The target is adenosylcobinamide kinase from Bacillaceae.

Target sequence: MIWFISGGARSGKSTYAENKAAELYEEAERKNGAVNLIYAATARASDEEMAERIRRHRAGRPEIWQTIEVPWDLRQVSEAGGKGDVLLVDCLTVWLNNMLFYRKETRTSKLTDIIGGLIQAAKEKEQQLLFVSNDVNEDLPSSDRMIADYTYKLEAVHRFIVSQADRAVQVNAGLPLDWKGEAG

Starting minibinder: MPNLDKKDYGFLIAAESENEFIVYAFNKKKNELLEVILKSKKEYDEFLEKFKDKPKIKLEMEELKSLSRMKLFIIAKVNYDHYVDIFGDPDDQ

A model of the two together, with the target as the first chain:
């Protein structure tokens, strides 16, 4: 099952996504036995202090989570997991920064190919996959061409994921709004 | 070394080389990026220590210099928003 979870800064979307992933993990563990719950951090951890902050600040249950750093090739998220695992990718806005500005990959088709490869691999392994993304266009000045290009490409990535997702949820002030499928 | 109010800044992009030390500080109050050029390794380390409670990315100097001011702004803003979504704003705690 593929989930897309979005919201603005301070919306509570990361907490919502972490809780949903843990819920899916507990359900899968009851049904099938040992599965893994994987948090794929897209942020570049530039030093050990930031990496440690990420590891310490799991919502509610740090002992059940495995954290991996995947700033570039998101297909590695499914590769790190096994059959039936629950995978949380947090977040797409940071990933897009990495690809556009560090990797210099500006072709939208290459970006969606990476995401499509991850989605396809997750389906083949019966993994559950949750994407988290930020609505950055609410806070960025739209008159700048670089910002407009970033926003355009982010929206293309979002549309692609939503076209493939079973569920799409927007979180506002901690309140989820389901706008594709049945979320909860 | 500049005298900055830490509460105005939410994210840092830092780079050092043998003889060059640069920090970009994201001003979350003004939605702007400030360039800080430091004269020595000592000043650079002191600056980062003063801002140790702020999230940061360290880049290679060549990588930093390959990025325009607007790209650096988007990097800082997006990373700041992501950080506060996970951890909250350090200045609110």
């Amino acid at each position: 099952m593929i989930w897309f979870i979005s919201g603005g800064a301070r919306s509570g979307k990361s907490t919502y996504a972490e809780n949903k992933a843990a819920e899916l993990y507990e359900e899968a563990e009851r049904k099938n036995g040992a599965v893994n719950l994987i948090y794929a951090a897209t942020a570049r951890a530039s030093d050990e202090e930031m990496a440690e902050r990420i590891r310490r600040h799991r919502a509610g249950r740090p002992e059940i989570w495995q954290t991996i750093e995947v700033p570039w090739d998101l297909r590695q998220v499914s590769e790190a997991g096994g059959k039936g695992d629950v995978l949380l990718v947090d977040c797409l806005t940071v990933w897009l920064n990495n690809m556009l500005f560090y990797r210099k990959e500006t072709r939208t088709s290459k970006l969606t190919d990476i995401i499509g490869g991850l989605i396809q691999a997750a389906k083949e392994k019966e993994q559950q996959l949750l994407f988290v993304s930020n609505d950055v266009n609410e806070d960025l000045p739209s008159s700048d061409r670089m910002i407009a290009d970033y926003t355009y490409k982010l929206e293309a990535v979002h549309r692609f994921i939503v076209s493939q997702a079973d569920r799409a949820v927007q979180v506002n002030a901690g309140l989820p709004l389901d706008w594709k499928g049945e979320a909860g | 070394m500049p005298n900055l109010d830490k509460k105005d800044y939410g994210f840092l992009i830092a780079a050092e080389s043998e003889n060059e030390f640069i920090v970009y500080a994201f001003n979350k109050k003004k939605n702007e990026l400030l360039e800080v050029i430091l004269k020595s390794k000592k000043e650079y380390d002191e600056f980062l220590e003063k801002f140790k409670d702020k999230p940061k990315i360290k880049l290679e100097m060549e990588e930093l210099k390959s990025l325009s001011r607007m790209k650096l702004f988007i990097i800082a803003k997006v990373n700041y928003d992501h950080y506060v979504d996970i951890f909250g704003d350090p200045d609110d705690q």

Every structure here was predicted, and every outcome was computed from those predictions rather than measured.

Trial 1 made the mutation I74Y in the binder's third helix, and the result was inferior to the starting design by the score. I74 had rested against target F101, M146, I147 and Y150. Tyrosine kept these neighbors and also reached L140, so the added contact did not pay off. This largely hydrophobic patch may accommodate an aliphatic side chain more comfortably than a bulky ring with a hydroxyl.

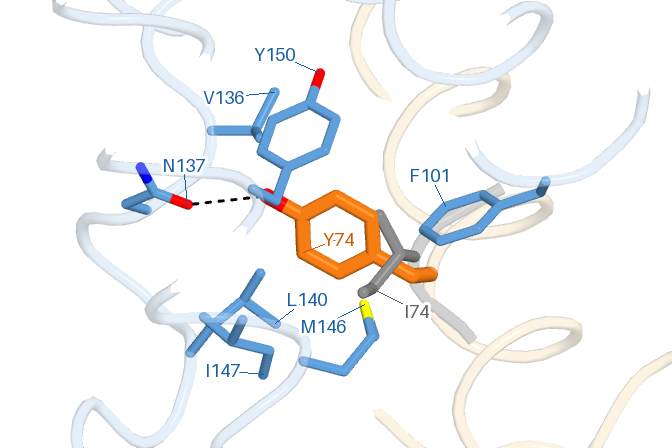
I74Y, with the old side chain in gray, the new one in orange, and target residues including F101, L140, M146, I147 and Y150 in blue. These views use one predicted model apiece and draw its polar contacts as dashes; the text goes by what most predictions agree on, which may be fewer bonds.

Trial 2 introduced L67K in a binder loop and scored below the parent sequence, still the starting design. Leucine had lain against target F101. Lysine touched F101 and Y102 and hydrogen-bonded to the F101 backbone, but binder E63 lost its salt bridge with target R44. That loss, or the placing of a charge beside aromatic rings, may have outweighed the new bond.

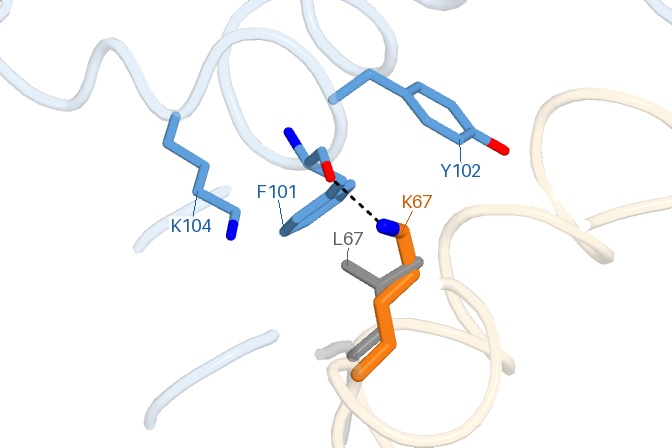
L67K beside target F101, Y102 and K104.

In trial 3, H82E in the third helix proved inferior by the score. Histidine had fitted against target D90, C91 and V94. Glutamate still met C91 and V94 but brought its negative charge close to D90, making repulsion between the carboxylates a likely cause.

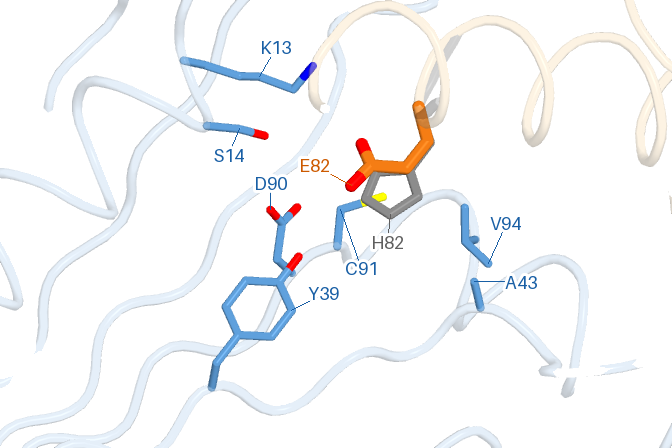
H82E with target D90, C91, V94 and their neighbors.

Trial 4 combined I75P/D85N/F87W, all in the third helix, and was far inferior. In the parent sequence, I75 had touched target F101 and Y102, D85 had bonded to target K13 and S14, and F87 had lain against target R53, I54 and H57. The variant could not be placed reliably on the target, so its contacts were unknown. Proline lacks the amide hydrogen needed within a helix and was a plausible culprit, but the mutations were not separated.

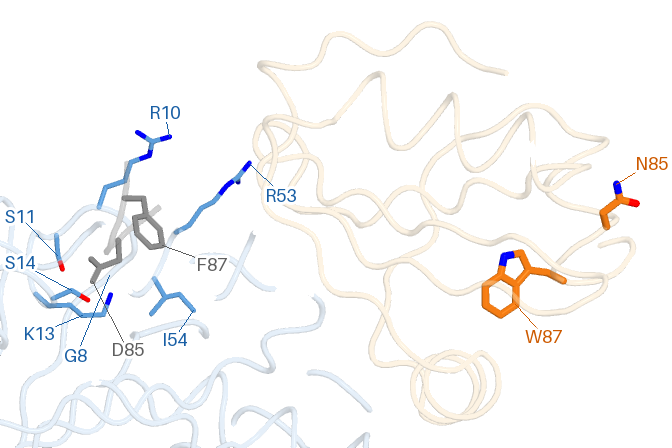
F87W and D85N, overlaid on the earlier design's pose, near target R10, K13, S14, R53 and I54.

Trial 5, M70V in the third helix, left the score essentially unchanged, and the mutation was not kept. Valine met target D144, M146 and I147 just as methionine had, which suggested that a shorter hydrophobic side chain could cover this spot adequately.

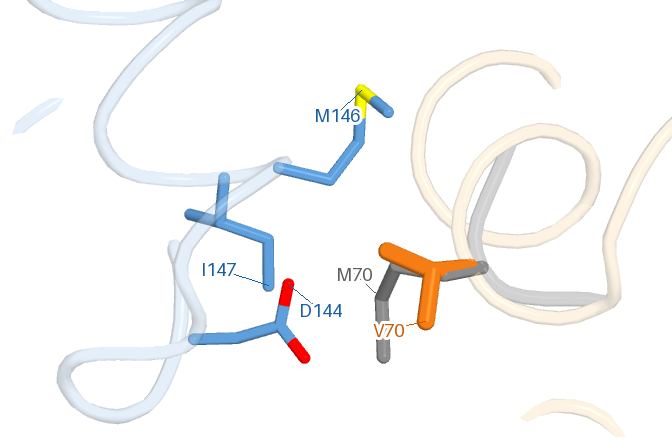
M70V against target D144, M146 and I147.

The score for trial 6, K58S/H82F/D85Y, fell far below that of the parent sequence. Binder position 58, in the fourth strand, only grazed the target before and after, and F82 retained the histidine's partners. The clearest change was at position 85, where tyrosine lay against target K13, S14, D90 and V132 but gave up the aspartate's salt bridge to K13 and hydrogen bonds to S14. Trading polar bonds for bulk probably contributed, although the other mutations could not be excluded.

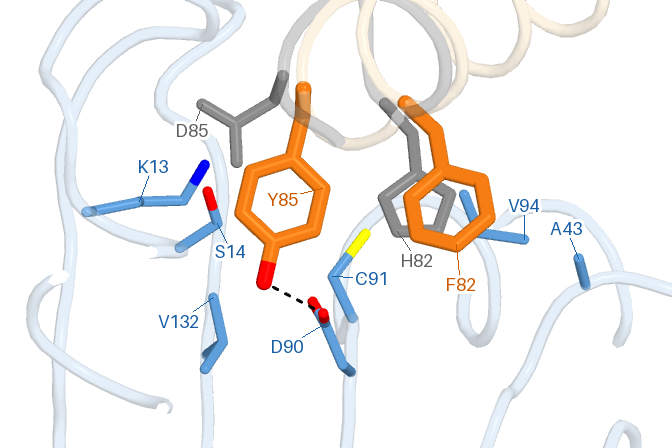
D85Y and H82F among target K13, S14, D90, C91, V94 and V132.

Trial 7 tested L67P/K71E/V78T, which scored about level with the parent sequence and was set aside. In the loop, proline touched target Y102 in place of F101. In the third helix, K71 had sat near the like charge of target K104, whereas E71 formed a salt bridge with it. V78 had nestled among target T93, V94, N97 and Y150, while the more polar threonine touched T93 and hydrogen-bonded to N97. Better charge pairing may have been offset by poorer hydrophobic packing.

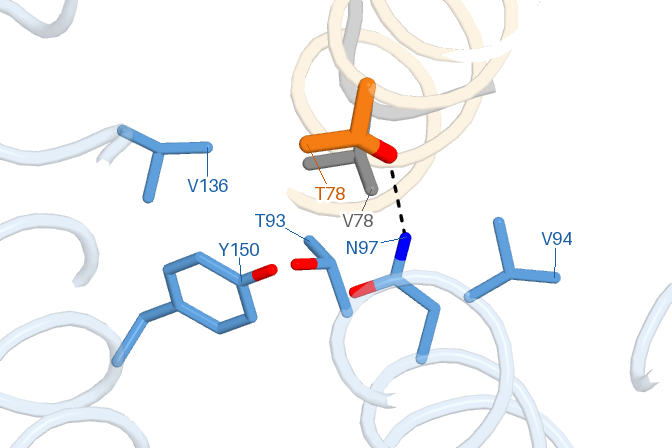
V78T with target T93, V94, N97, V136 and Y150.

Trial 8 placed K42E in the binder's first helix, made no appreciable difference to the score, and was not carried forward. Neither side chain had a persistent contact with the target, which probably explained why the charge reversal was tolerated. Binder F73 and I86 picked up contacts with target P141 and H57, respectively, without evident benefit.

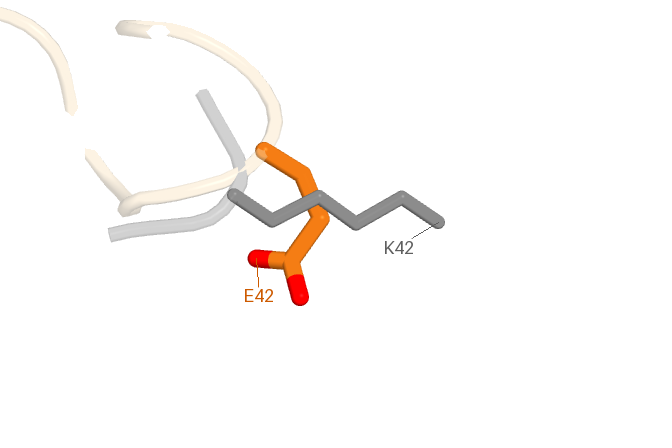
K42E, with no target residue near enough to be drawn.

Trial 9 made K71E alone, and this variant was superior by the score and became the parent sequence. Both side chains rested on target F101 and M146, but glutamate removed a positive charge from the vicinity of target K104. Binder F73 also gained contact with target P141. No salt bridge to K104 appeared this time, so the advantage may have come from a general electrostatic preference for an acidic residue here.

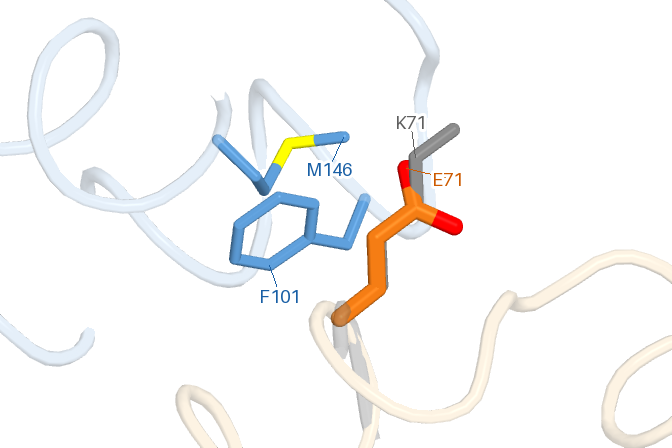
K71E against target F101 and M146.

Trial 10 changed the same position again, with E71I, and was far inferior to the new parent sequence. Isoleucine still touched target F101 and M146, although binder M70 lost contact with M146. Because isoleucine is uncharged, merely avoiding repulsion from target K104 was evidently not enough. The negative charge itself may have mattered, or the branched side chain may have disturbed nearby packing.

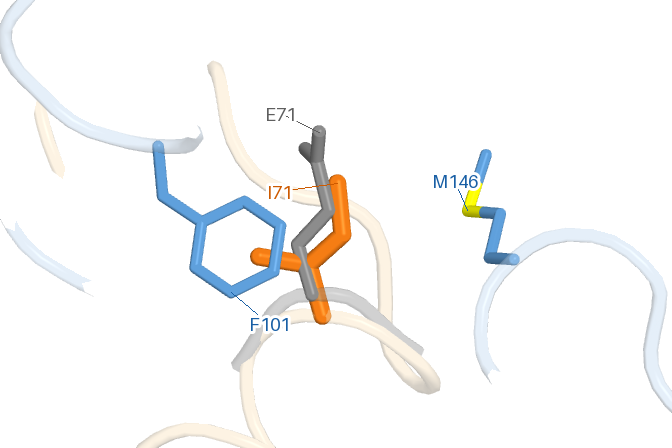
E71I against target F101 and M146.

In trial 11, D53E/I74L/K77R gave a superior score, and all three mutations joined K71E in the parent sequence. Binder position 53, in a loop, only brushed target R53 with either acid. In the third helix, L74 kept the isoleucine's contacts with target F101, M146, I147 and Y150 and added L140. K77 had touched target D139 and L140, while arginine touched only L140.

Elsewhere, binder M70 reached target P141 and binder F73 reached target L140, although binder K56 lost its salt bridge to target D47. Fuller hydrophobic coverage of the target's L140 and P141 loop was a plausible reason for the gain, but no single mutation could be credited.

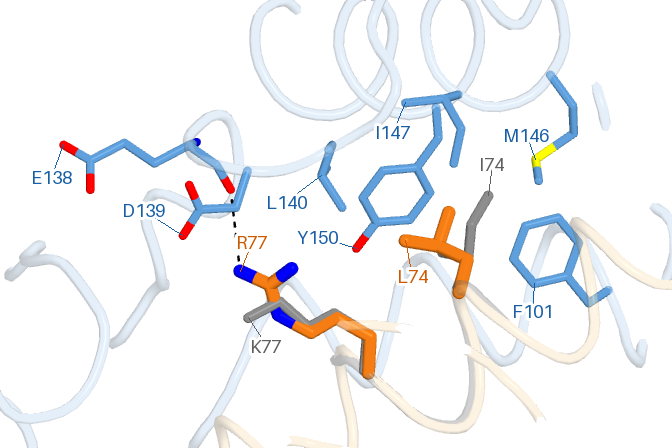
I74L and K77R with target F101, D139, L140, M146, I147 and Y150.

Trial 12, F87E in the third helix, was inferior by the score. The phenyl ring had spread across target R53, I54 and H57, and glutamate replaced that packing with a salt bridge to R53. Binder Y83 also lost its hydrogen bond to target R53, and binder I86 its packing against target H57. Despite its arginine, this target helix seemed to prefer a broad nonpolar partner to a complementary charge.

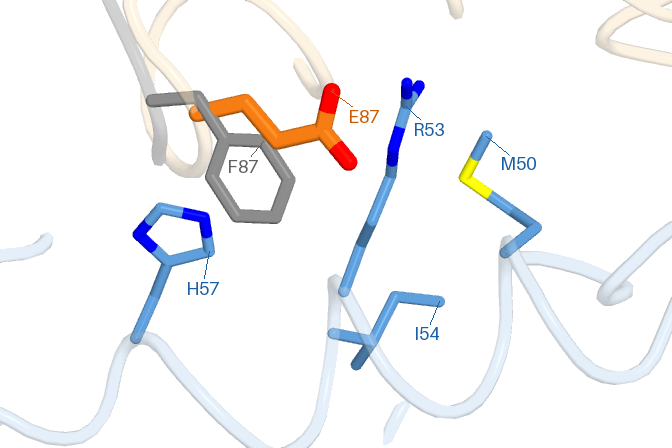
F87E beside target M50, R53, I54 and H57.

With L59R in the fourth strand, trial 13 scored below the parent sequence. Leucine had leaned on target Y102. Arginine instead formed a salt bridge with target D47 while approaching the like charge of target R44, and binder I75 also lost contact with Y102. Repulsion and a less well covered tyrosine probably cost more than the new pairing returned.

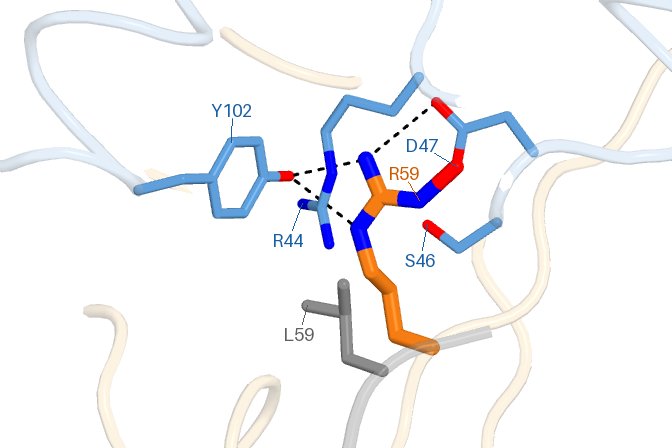
L59R with target R44, S46, D47 and Y102.

Trial 14 introduced D85L in the third helix, and the score was inferior. In this parent sequence, aspartate had formed a salt bridge with target K13 and a hydrogen bond to the backbone of target R10. Leucine could make neither and only skimmed the surrounding residues. A site offering a lysine and backbone amides appeared to call for a carboxylate, in agreement with trial 6.

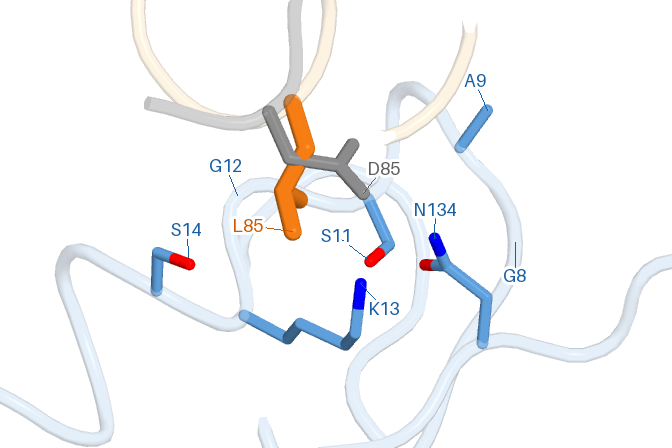
D85L near target A9, G12, K13, S14 and N134.

Trial 15 joined L59V/L67R/M70P and also came out inferior. The shorter V59 no longer reached target Y102. R67 touched target F101 and Y102 and hydrogen-bonded to the F101 backbone, but lay near the positive charge of target K104. P70 kept most of the methionine's contacts while losing target P141. As with lysine at position 67 in trial 2, the salt bridge between binder E63 and target R44 disappeared. Any of these changes could have contributed.

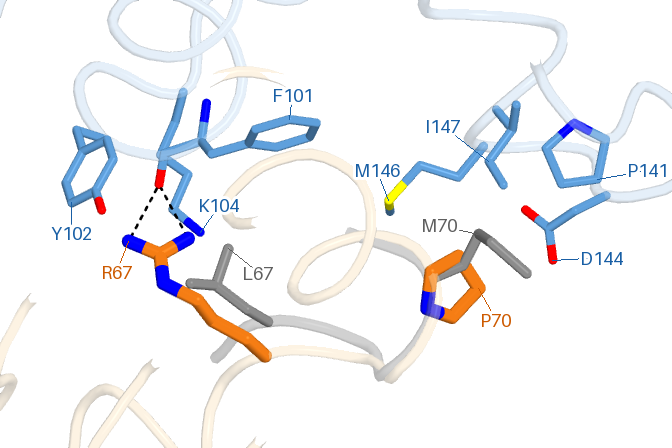
M70P and L67R with target F101, Y102, K104, P141, D144, M146 and I147.

Trial 16 tested E53A/M70Q/L74F, which was inferior to the parent sequence by the score. Alanine gave up only a glancing contact with target R53, and F74 kept the same neighbors as leucine. Glutamine hydrogen-bonded to target D144 but lost the methionine's packing against P141, D144, M146 and I147. Binder N31 also lost its hydrogen bond to the backbone of target D139. A polar residue at 70 may have left hydrophobic surface uncovered, or the ring at 74 may have fitted poorly, as suspected for tyrosine.

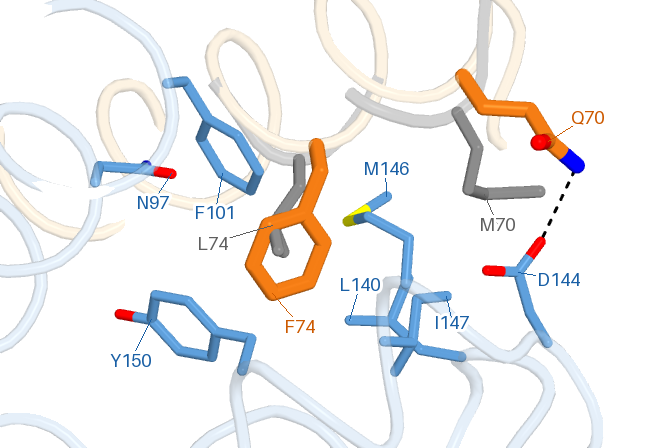
L74F and M70Q among target F101, L140, D144, M146, I147 and Y150.

In trial 17, L67K/L74I/D81L produced a far inferior score. K67 hydrogen-bonded to the backbone of target F101 but shifted its packing to Y102 and sat close to the like charge of K104. Restoring isoleucine at 74 removed the contact with target L140, and binder M70 lost target P141, undoing some of the coverage gained in trial 11. Farther along the helix, D81 had rested on target A9, which leucine scarcely reached. Several losses may have added together.

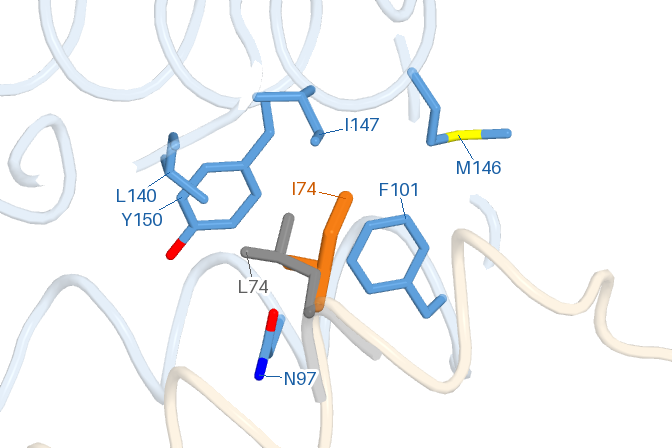
L74I with target N97, F101, L140, M146, I147 and Y150.

Trial 18 made E63R/R77N/H82F and was far inferior to the parent sequence. In the binder's second helix, E63 had paired with target R44. Arginine gave up that salt bridge and approached target K104, although it hydrogen-bonded to the Y102 backbone. N77 kept target L140 and added a hydrogen bond to N137, while F82 added target A43 to the histidine's contacts. The charge reversal was a likely liability, but H82F had also been present in the steep decline of trial 6 and could not be cleared.

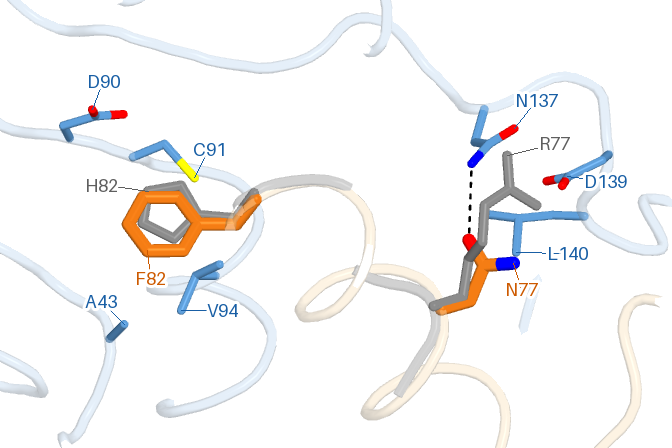
H82F and R77N with target A43, D90, C91, V94, N137 and L140.

The best design overall was that of trial 11, which carried D53E/K71E/I74L/K77R. It was far superior to the starting design by the score, and its interface was predicted with confidence.

Final sequence: MPNLDKKDYGFLIAAESENEFIVYAFNKKKNELLEVILKSKKEYDEFLEKFKEKPKIKLEMEELKSLSRMELFLIARVNYDHYVDIFGDPDDQ

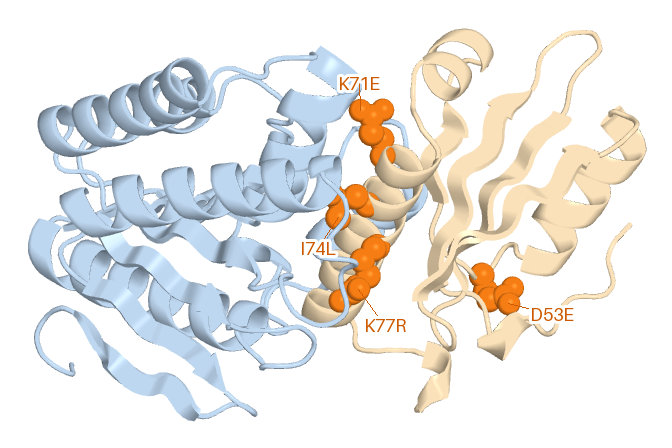
The whole final complex, with the target in pale blue, the binder in pale orange and the side chains that differ from the start as orange spheres.

The predictions favored an interface carried mainly by the binder's third helix. At one end, hydrophobic M70, F73, L74 and I75 covered target F101, Y102, L140, P141, M146, I147 and Y150, supported by binder L59 and L67, while binder V78 sat against target T93, V94 and N97. Position 70 tolerated valine, and position 74 appeared best served by leucine, though that mutation was never tested alone. Farther along, the models favored histidine over glutamate at 82, beside target D90, and phenylalanine at 87, against target R53, I54 and H57.

Acidic side chains were favored near several of the target's basic residues: glutamate at 71 near K104, glutamate at 63 opposite R44, and aspartate at 85 opposite K13. Binder D89 and D92 paired with target R10 but were never varied. For predicted binding, the changes to avoid were positive charges at 59, 67, 71 and probably 63, isoleucine at 71, aromatic rings at 74, an acid at 82, loss of the carboxylate at 85, and probably proline at 75. At 59 and 87, exchanging nonpolar packing for a new salt bridge lowered the score.